# Tuning a minibinder against an SCP-2 family protein

The starting design is a 68-residue minibinder whose three helices lie against an SCP-2 sterol transfer family protein from Bacteroidota. All structures and binding outcomes here are computed, and none has been measured.

Target: MSEITEIEKPSEILKTVDEVIASMQYRFHPENCTNLKAIYQWQLKNPDRNFYISIDCGTFQITEGEHPSPNVTVETDTEVYLKLVNGQMKDVIAVVTGKLRVRGSISTAQKLNRIFI

Starting design: SEEAEAEFEALVDEFEEFARENGGSPLVYAVAAEREEPSEEDFDSPEALEVGRRLKAIFDRMRAALAQ

Co-folded model of the target and the binder:
């Protein structure tokens, strides 16, 4: 599945993890997380980069590193992550081919798609 | 093989269509299908769990097609 982005993607391709992180303020929908407290951890490889997003009832914060007890952990290569964010690879293909692993609460993971569009 | 690739692509389409028709995210159902035991903790209702089980069957066929 291509991530459904409700904001038109005006031919902007995000080329680095820093660009993806910087874009999150633009894509954030606080109205879709007013009752959510959750930690979403990314563990990216090649090059290695770990960061997590803390959702706290309509706000978010991004922190470098690893959280001791995240609700959801996403593991993937940096190249795969960028393809997924840019809609260049379907999520189910990444999962079935072993390029993307998601650990933790599936229902909590699902909520992220409505929070950053 | 060309037949396996065509089958894989058709199964991807089937997976995504069925997941969306049942109000869910293909990502979430794919992650659940990768796990060996779909459970009610992973889904919001018994109906969603049953959808997840059916999607697991499609997912496993995708995996088999890749092995060809």
């Amino acid at each position: 599945m291509s991530e459904i982005t409700e904001i038109e993607k005006p031919s902007e391709i995000l080329k680095t993890v820093d660009e993806v992180i910087a874009s999150m303020q633009y894509r954030f929908h606080p109205e879709n997380c007013t009752n959510l407290k959750a930690i979403y951890q990314w563990q990216l490889k090649n090059p290695d980069r770990n960061f997590y997003i803390s959702i706290d009832c309509g706000t978010f914060q991004i922190t470098e590193g690893e959280h001791p007890s995240p609700n959801v952990t996403v593991e993937t290569d940096t190249e795969v992550y960028l393809k997924l964010v840019n809609g260049q690879m379907k999520d189910v293909i990444a999962v079935v081919t072993g390029k993307l692993r998601v650990r933790g609460s599936i229902s909590t993971a699902q909520k992220l798609n409505r929070i950053f569009i | 093989s060309e037949e396996a690739e065509a089958e894989f692509e058709a199964l991807v389409d089937e997976f995504e269509e069925f997941a969306r028709e049942n109000g869910g995210s293909p990502l979430v159902y794919a992650v659940a299908a990768e796990r060996e035991e779909p459970s009610e903790e992973d889904f919001d209702s018994p109906e969603a769990l049953e959808v997840g089980r059916r999607l697991k069957a499609i997912f496993d066929r995708m995996r088999a097609a890749l092995a060809q």

Binder helices 1 and 3 cover the target's hydrophobic V92, I93, V95 and V96. Helix 2 and the following loop reach target V102, I106 and Q110, while binder D13 forms a salt bridge with target K90.

Each mutant is built on and compared with the template, the best design so far. Substitutions are always in the binder, and residues numbered above 68 belong to the target.

## 1. V28→I/V31→I

Does V28→I/V31→I make the binder stick better? Yes, predicted binding improves. Each helix 2 substitution adds one carbon. I28 keeps target Q110 and also reaches A109, while I31 stays against V102 but loses I106. The longer side chains may fit this surface more closely, though their contributions cannot be separated. This mutant becomes the template.

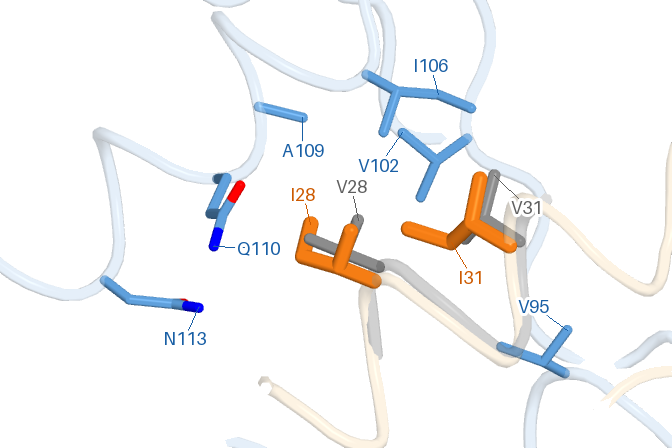
V28→I/V31→I near target V102, I106, A109 and Q110, with old side chains gray, new ones orange and target residues blue. The close-ups each come from a single predicted structure, whose polar contacts are dashed; only those that persist from model to model count as bonds in the text.

## 2. E34→R/E40→P

Does E34→R/E40→P help or harm? Neither, really: predicted binding is about the same. In helix 2, R34 keeps the glutamate's contact with target V95 and adds hydrogen bonds to the V95 and V96 backbone. It also brings positive charge near target R101, which may cancel the gain. Loop position 40 makes no lasting contact either way. The template stays.

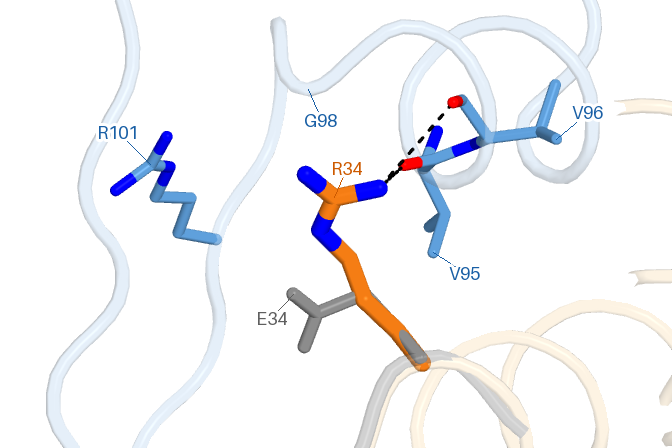
E34→R beside target V95, V96 and R101.

## 3. S25→P/I28→K/I31→V/R35→Y

How does S25→P/I28→K/I31→V/R35→Y rate? Very harmful, the prediction says. In the loops, P25 sits more firmly against target N113, and Y35 preserves arginine's hydrogen bonds to the V102 and G104 backbone. V31 still touches V102. K28 gains a backbone hydrogen bond to Q110 but loses A109, and binder E16 ends up near the similarly charged target D91. Giving up both isoleucines may matter, but no single cause is isolated.

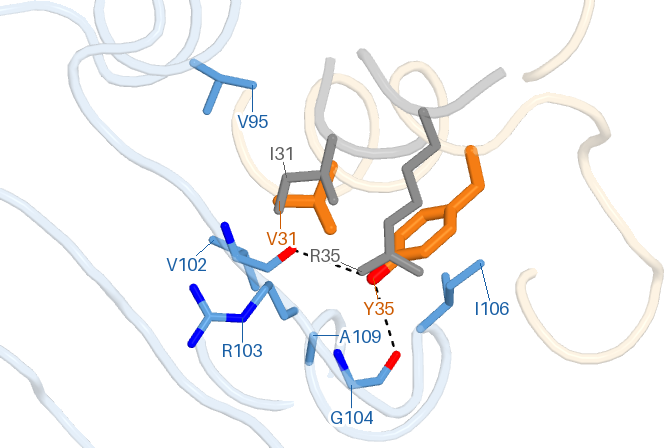
R35→Y and I31→V near target V102, G104 and I106.

## 4. R35→P

Will R35→P tighten binding? No, it is predicted to weaken it. Arginine hydrogen-bonds to the backbone of target V102 and G104 and leans against I106. Proline loses all of this, and the binder shifts position. With a short ring and no hydrogen-bond donor, proline probably cannot anchor this loop.

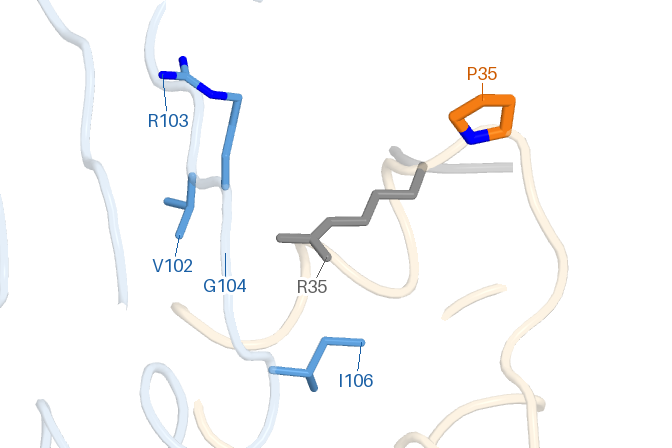
R35→P beside target V102, G104 and I106.

## 5. L27→W/I28→V

Is L27→W/I28→V a help or a hindrance? It harms predicted binding. In helix 2, W27 keeps leucine's contact with target D91, reaches A109 and hydrogen-bonds to N113. V28 retains Q110 but gives up A109. The added contacts do not explain the decline; the bulky ring, the shorter valine or both could be responsible.

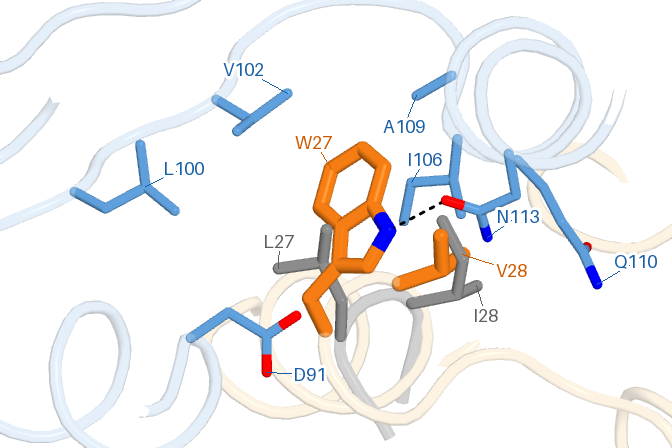
L27→W/I28→V near target D91, A109, Q110 and N113.

## 6. F15→L/L27→V/A32→G/F59→Y

What should we make of F15→L/L27→V/A32→G/F59→Y? It is expected to be very harmful, and the binder can no longer be placed reliably. In the template, F15 meets target V92, L27 meets D91, A32 grazes I106, and F59 covers V95 and V96. Smaller side chains may leave gaps, glycine can loosen a helix, and tyrosine brings a hydroxyl to a nonpolar patch. Any of these could contribute.

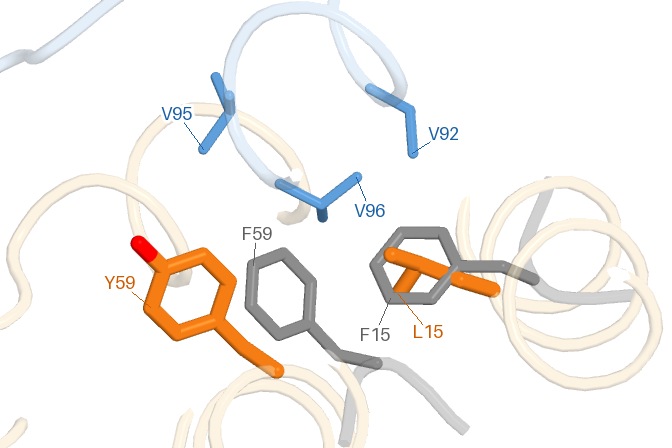
F59→Y and F15→L near target V92, V95 and V96.

## 7. F8→Y/E34→D/R35→A/F59→P

Does F8→Y/E34→D/R35→A/F59→P strengthen the interaction? No, predicted binding is far worse, with no dependable arrangement of the complex. The template's F8 covers target I93 and V96, and E34 touches V95. Alanine cannot supply R35's side-chain hydrogen bonds, while proline removes the F59 ring and probably disrupts helix 3. The individual costs remain unknown.

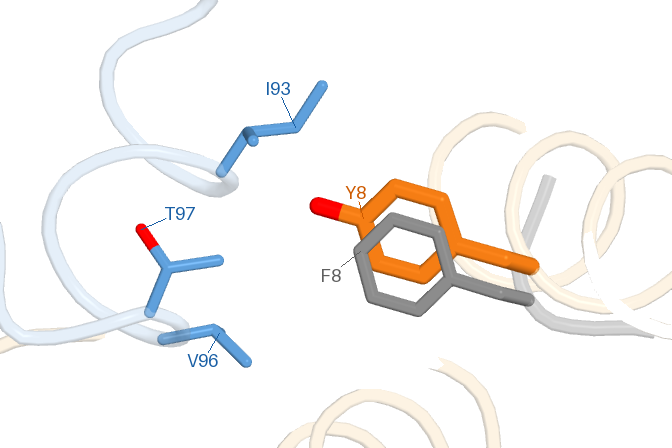
F8→Y beside target I93, V96 and T97.

## 8. R35→Y/F59→L/R63→F/L66→I

Would R35→Y/F59→L/R63→F/L66→I help or hurt? It hurts predicted binding badly, leaving the binder's placement uncertain. Besides replacing the loop arginine, it reshapes helix 3, where F59 covers target V95 and V96, R63 brushes V96, and L66 meets V96 and T97. All three helix replacements are hydrophobic, which suggests that shape matters too, although R35→Y could share the blame.

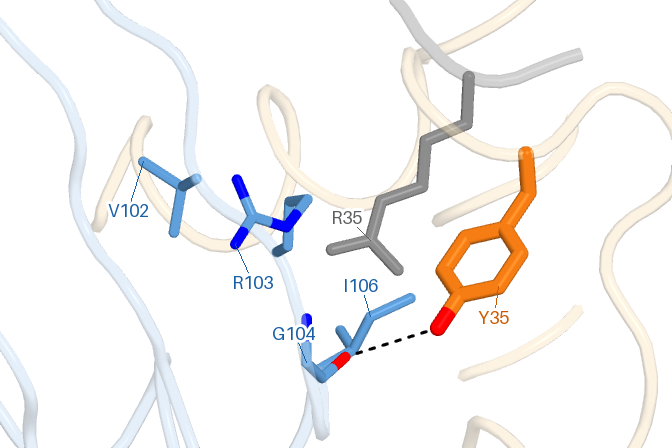
R35→Y near target V102, G104 and I106.

## 9. D13→N/E16→P

How should we rate D13→N/E16→P? Very harmful, most likely, as the prediction finds no trustworthy binding position. In the template, both helix 1 acids form salt bridges with target K90. The mutant removes both charges and puts proline within the helix, so lost attraction and a distorted backbone are both plausible causes.

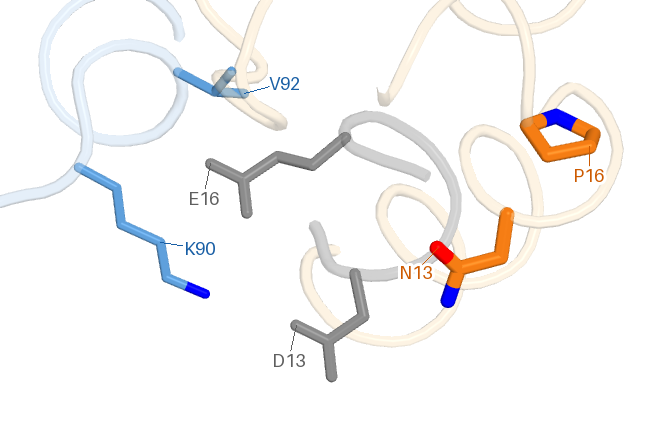
D13→N/E16→P near target K90 and V92, with the mutant overlaid on the earlier design's pose.

## 10. E34→R

Does E34→R alone improve binding? No, predicted binding stays roughly where it was. As in mutant 2, arginine retains target V95 and adds hydrogen bonds to the V95 and V96 backbone, but approaches R101. Repulsion may again offset the new bonds.

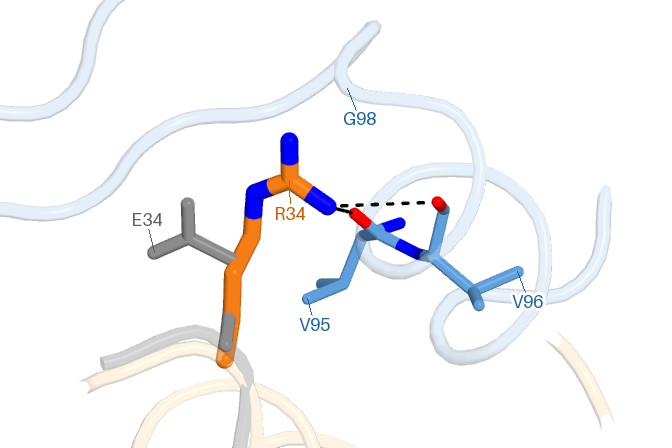
E34→R beside target V95, V96 and G98.

## 11. V12→A/L27→R

Does V12→A/L27→R do good or harm? Neither, really, in the prediction. The smaller A12 in helix 1 still touches target I93. R27 turns leucine's contact with D91 into a salt bridge and reaches L100. Meanwhile, binder E16 trades its K90 salt bridge for hydrogen bonds to the D91 and V92 backbone, close to D91's negative charge. Gains and losses may balance, and the template stays.

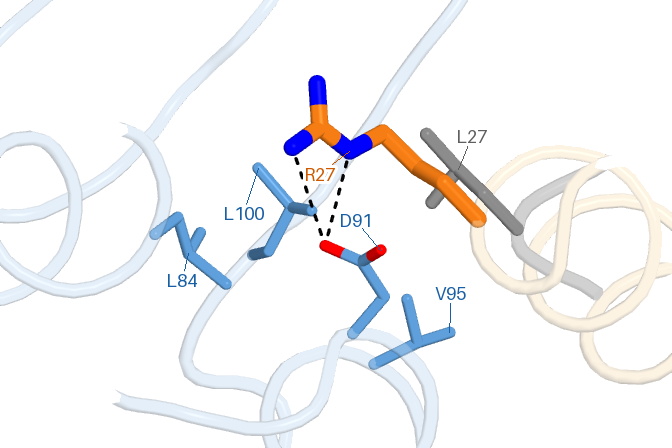
L27→R near target D91 and L100.

## 12. F8→E/I28→V

Where does F8→E/I28→V stand? It is predicted to be very harmful. Glutamate loses the phenylalanine's hold on target I93 and V96, and V28 again loses A109. Binder M62 picks up V96, while E16 nears D91's like charge. Replacing a ring with an acid beside nonpolar residues is the likelier main cost, since mutant 5 shared I28→V and declined less.

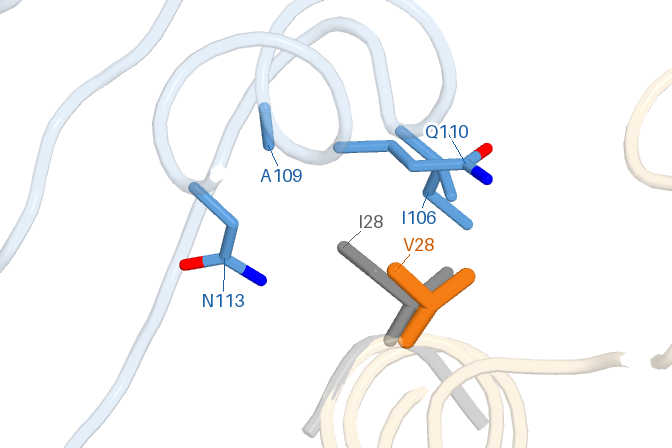
I28→V near target A109 and Q110.

## 13. E7→R/E34→R/E40→P/A57→E

Does E7→R/E34→R/E40→P/A57→E give a better grip? Yes, predicted binding improves. R34 touches target V95 and hydrogen-bonds to its backbone, still near R101. Positions 7, 40 and 57 make no lasting target contact before or after. Because E34→R/E40→P was neutral, the additions in helices 1 and 3 seem to matter, perhaps only in combination, but the contacts do not show why. All four substitutions enter the template.

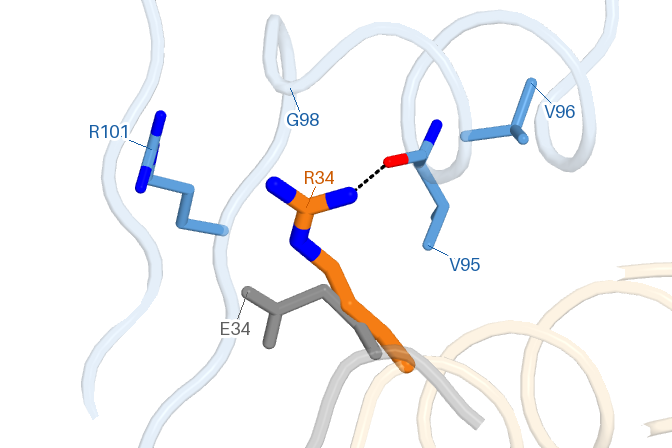
E34→R near target V95, V96 and R101.

## 14. R20→L/R34→K/R35→K/L66→M

Is R20→L/R34→K/R35→K/L66→M helpful or harmful? Harmful, according to the prediction. Position 20 in helix 1 stays off the target, M66 keeps target V96 and T97, and K34 keeps the V95 hydrogen bond without crowding R101. Binder I31 regains I106. K35, however, loses the V102 and G104 hydrogen bonds and only skims I106. This is the likeliest cost, suggesting that positive charge alone cannot replace arginine's longer, forked side chain.

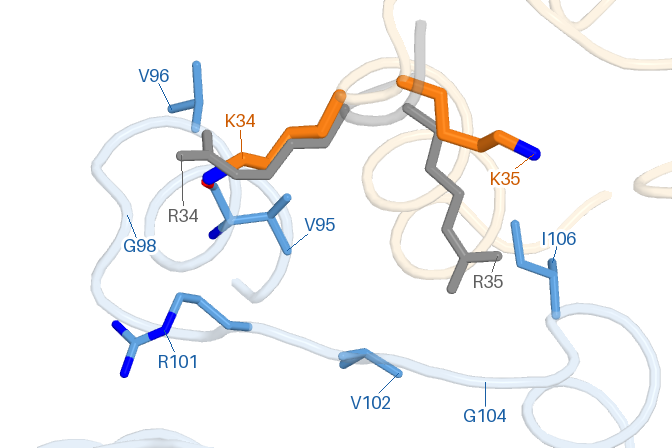
R34→K and R35→K near target V95, R101, V102, G104 and I106.

## 15. D42→F

How does D42→F rate? Beneficial, the prediction indicates. The loop aspartate touches only target I106, whereas phenylalanine spreads across I106, S107 and Q110. A broad nonpolar ring probably suits the exposed isoleucine better than a charge does. This single substitution joins the template.

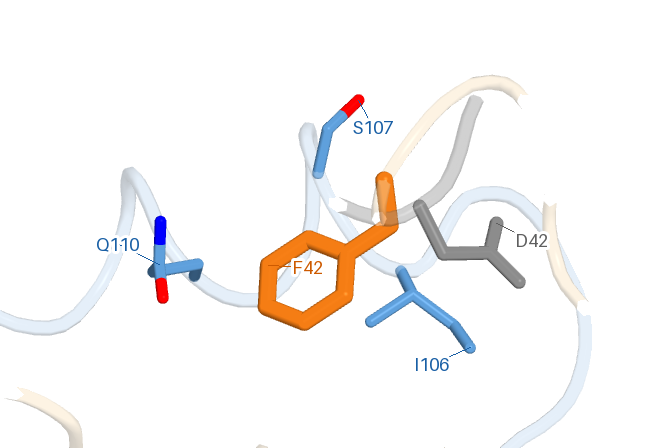
D42→F beside target I106, S107 and Q110.

## 16. F15→I/A32→I/E41→Q/F59→L

Will F15→I/A32→I/E41→Q/F59→L bind more tightly? No, it is predicted to bind far worse, and its position becomes unreliable. The template's F15 and F59 rings cover target V92, V95 and V96, A32 fits against I106, and loop residue E41 grazes S107. Losing both rings may hollow out the interface, while I32 may crowd it. Neither effect is isolated.

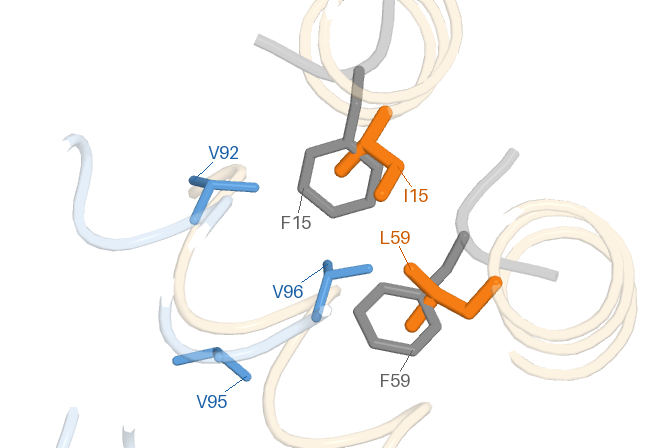
F59→L and F15→I near target V92, V95 and V96.

## What this target wants

The best design is mutant 15, carrying E7→R/V28→I/V31→I/E34→R/E40→P/D42→F/A57→E. Its interface is modelled with confidence, and its predicted binding is far better than at the start.

Final design: SEEAEARFEALVDEFEEFARENGGSPLIYAIAARREEPSPEFFDSPEALEVGRRLKEIFDRMRAALAQ

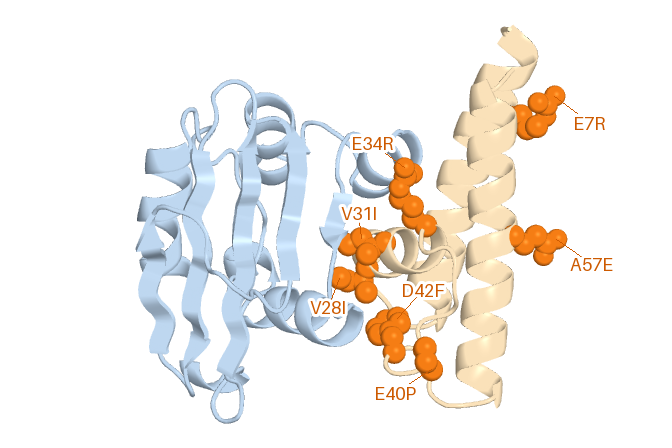
The final complex, with the target pale blue, the binder pale orange and side chains that differ from the start as orange spheres.

The predictions favor hydrophobic cover over target V92, I93, V95 and V96, led by binder F8, F15 and F59 and supported by A30, M62 and L66. Every mutant replacing one of those rings fares far worse, though always alongside other substitutions. On the neighboring patch, they favor the I28/I31 pair against target A109, Q110 and V102, and phenylalanine at 42 over I106.

Among polar contacts, they favor R35 bonding to the target's V102 and G104 backbone, and keeping acids at 13 and 16 near K90. Binder positions 12, 27 and 34 appear more tolerant, accepting alanine, arginine and arginine respectively.

They argue against proline at 35 or within the contacting helices, an acid at 8, and assuming that a similar side chain or an extra contact will preserve the fit.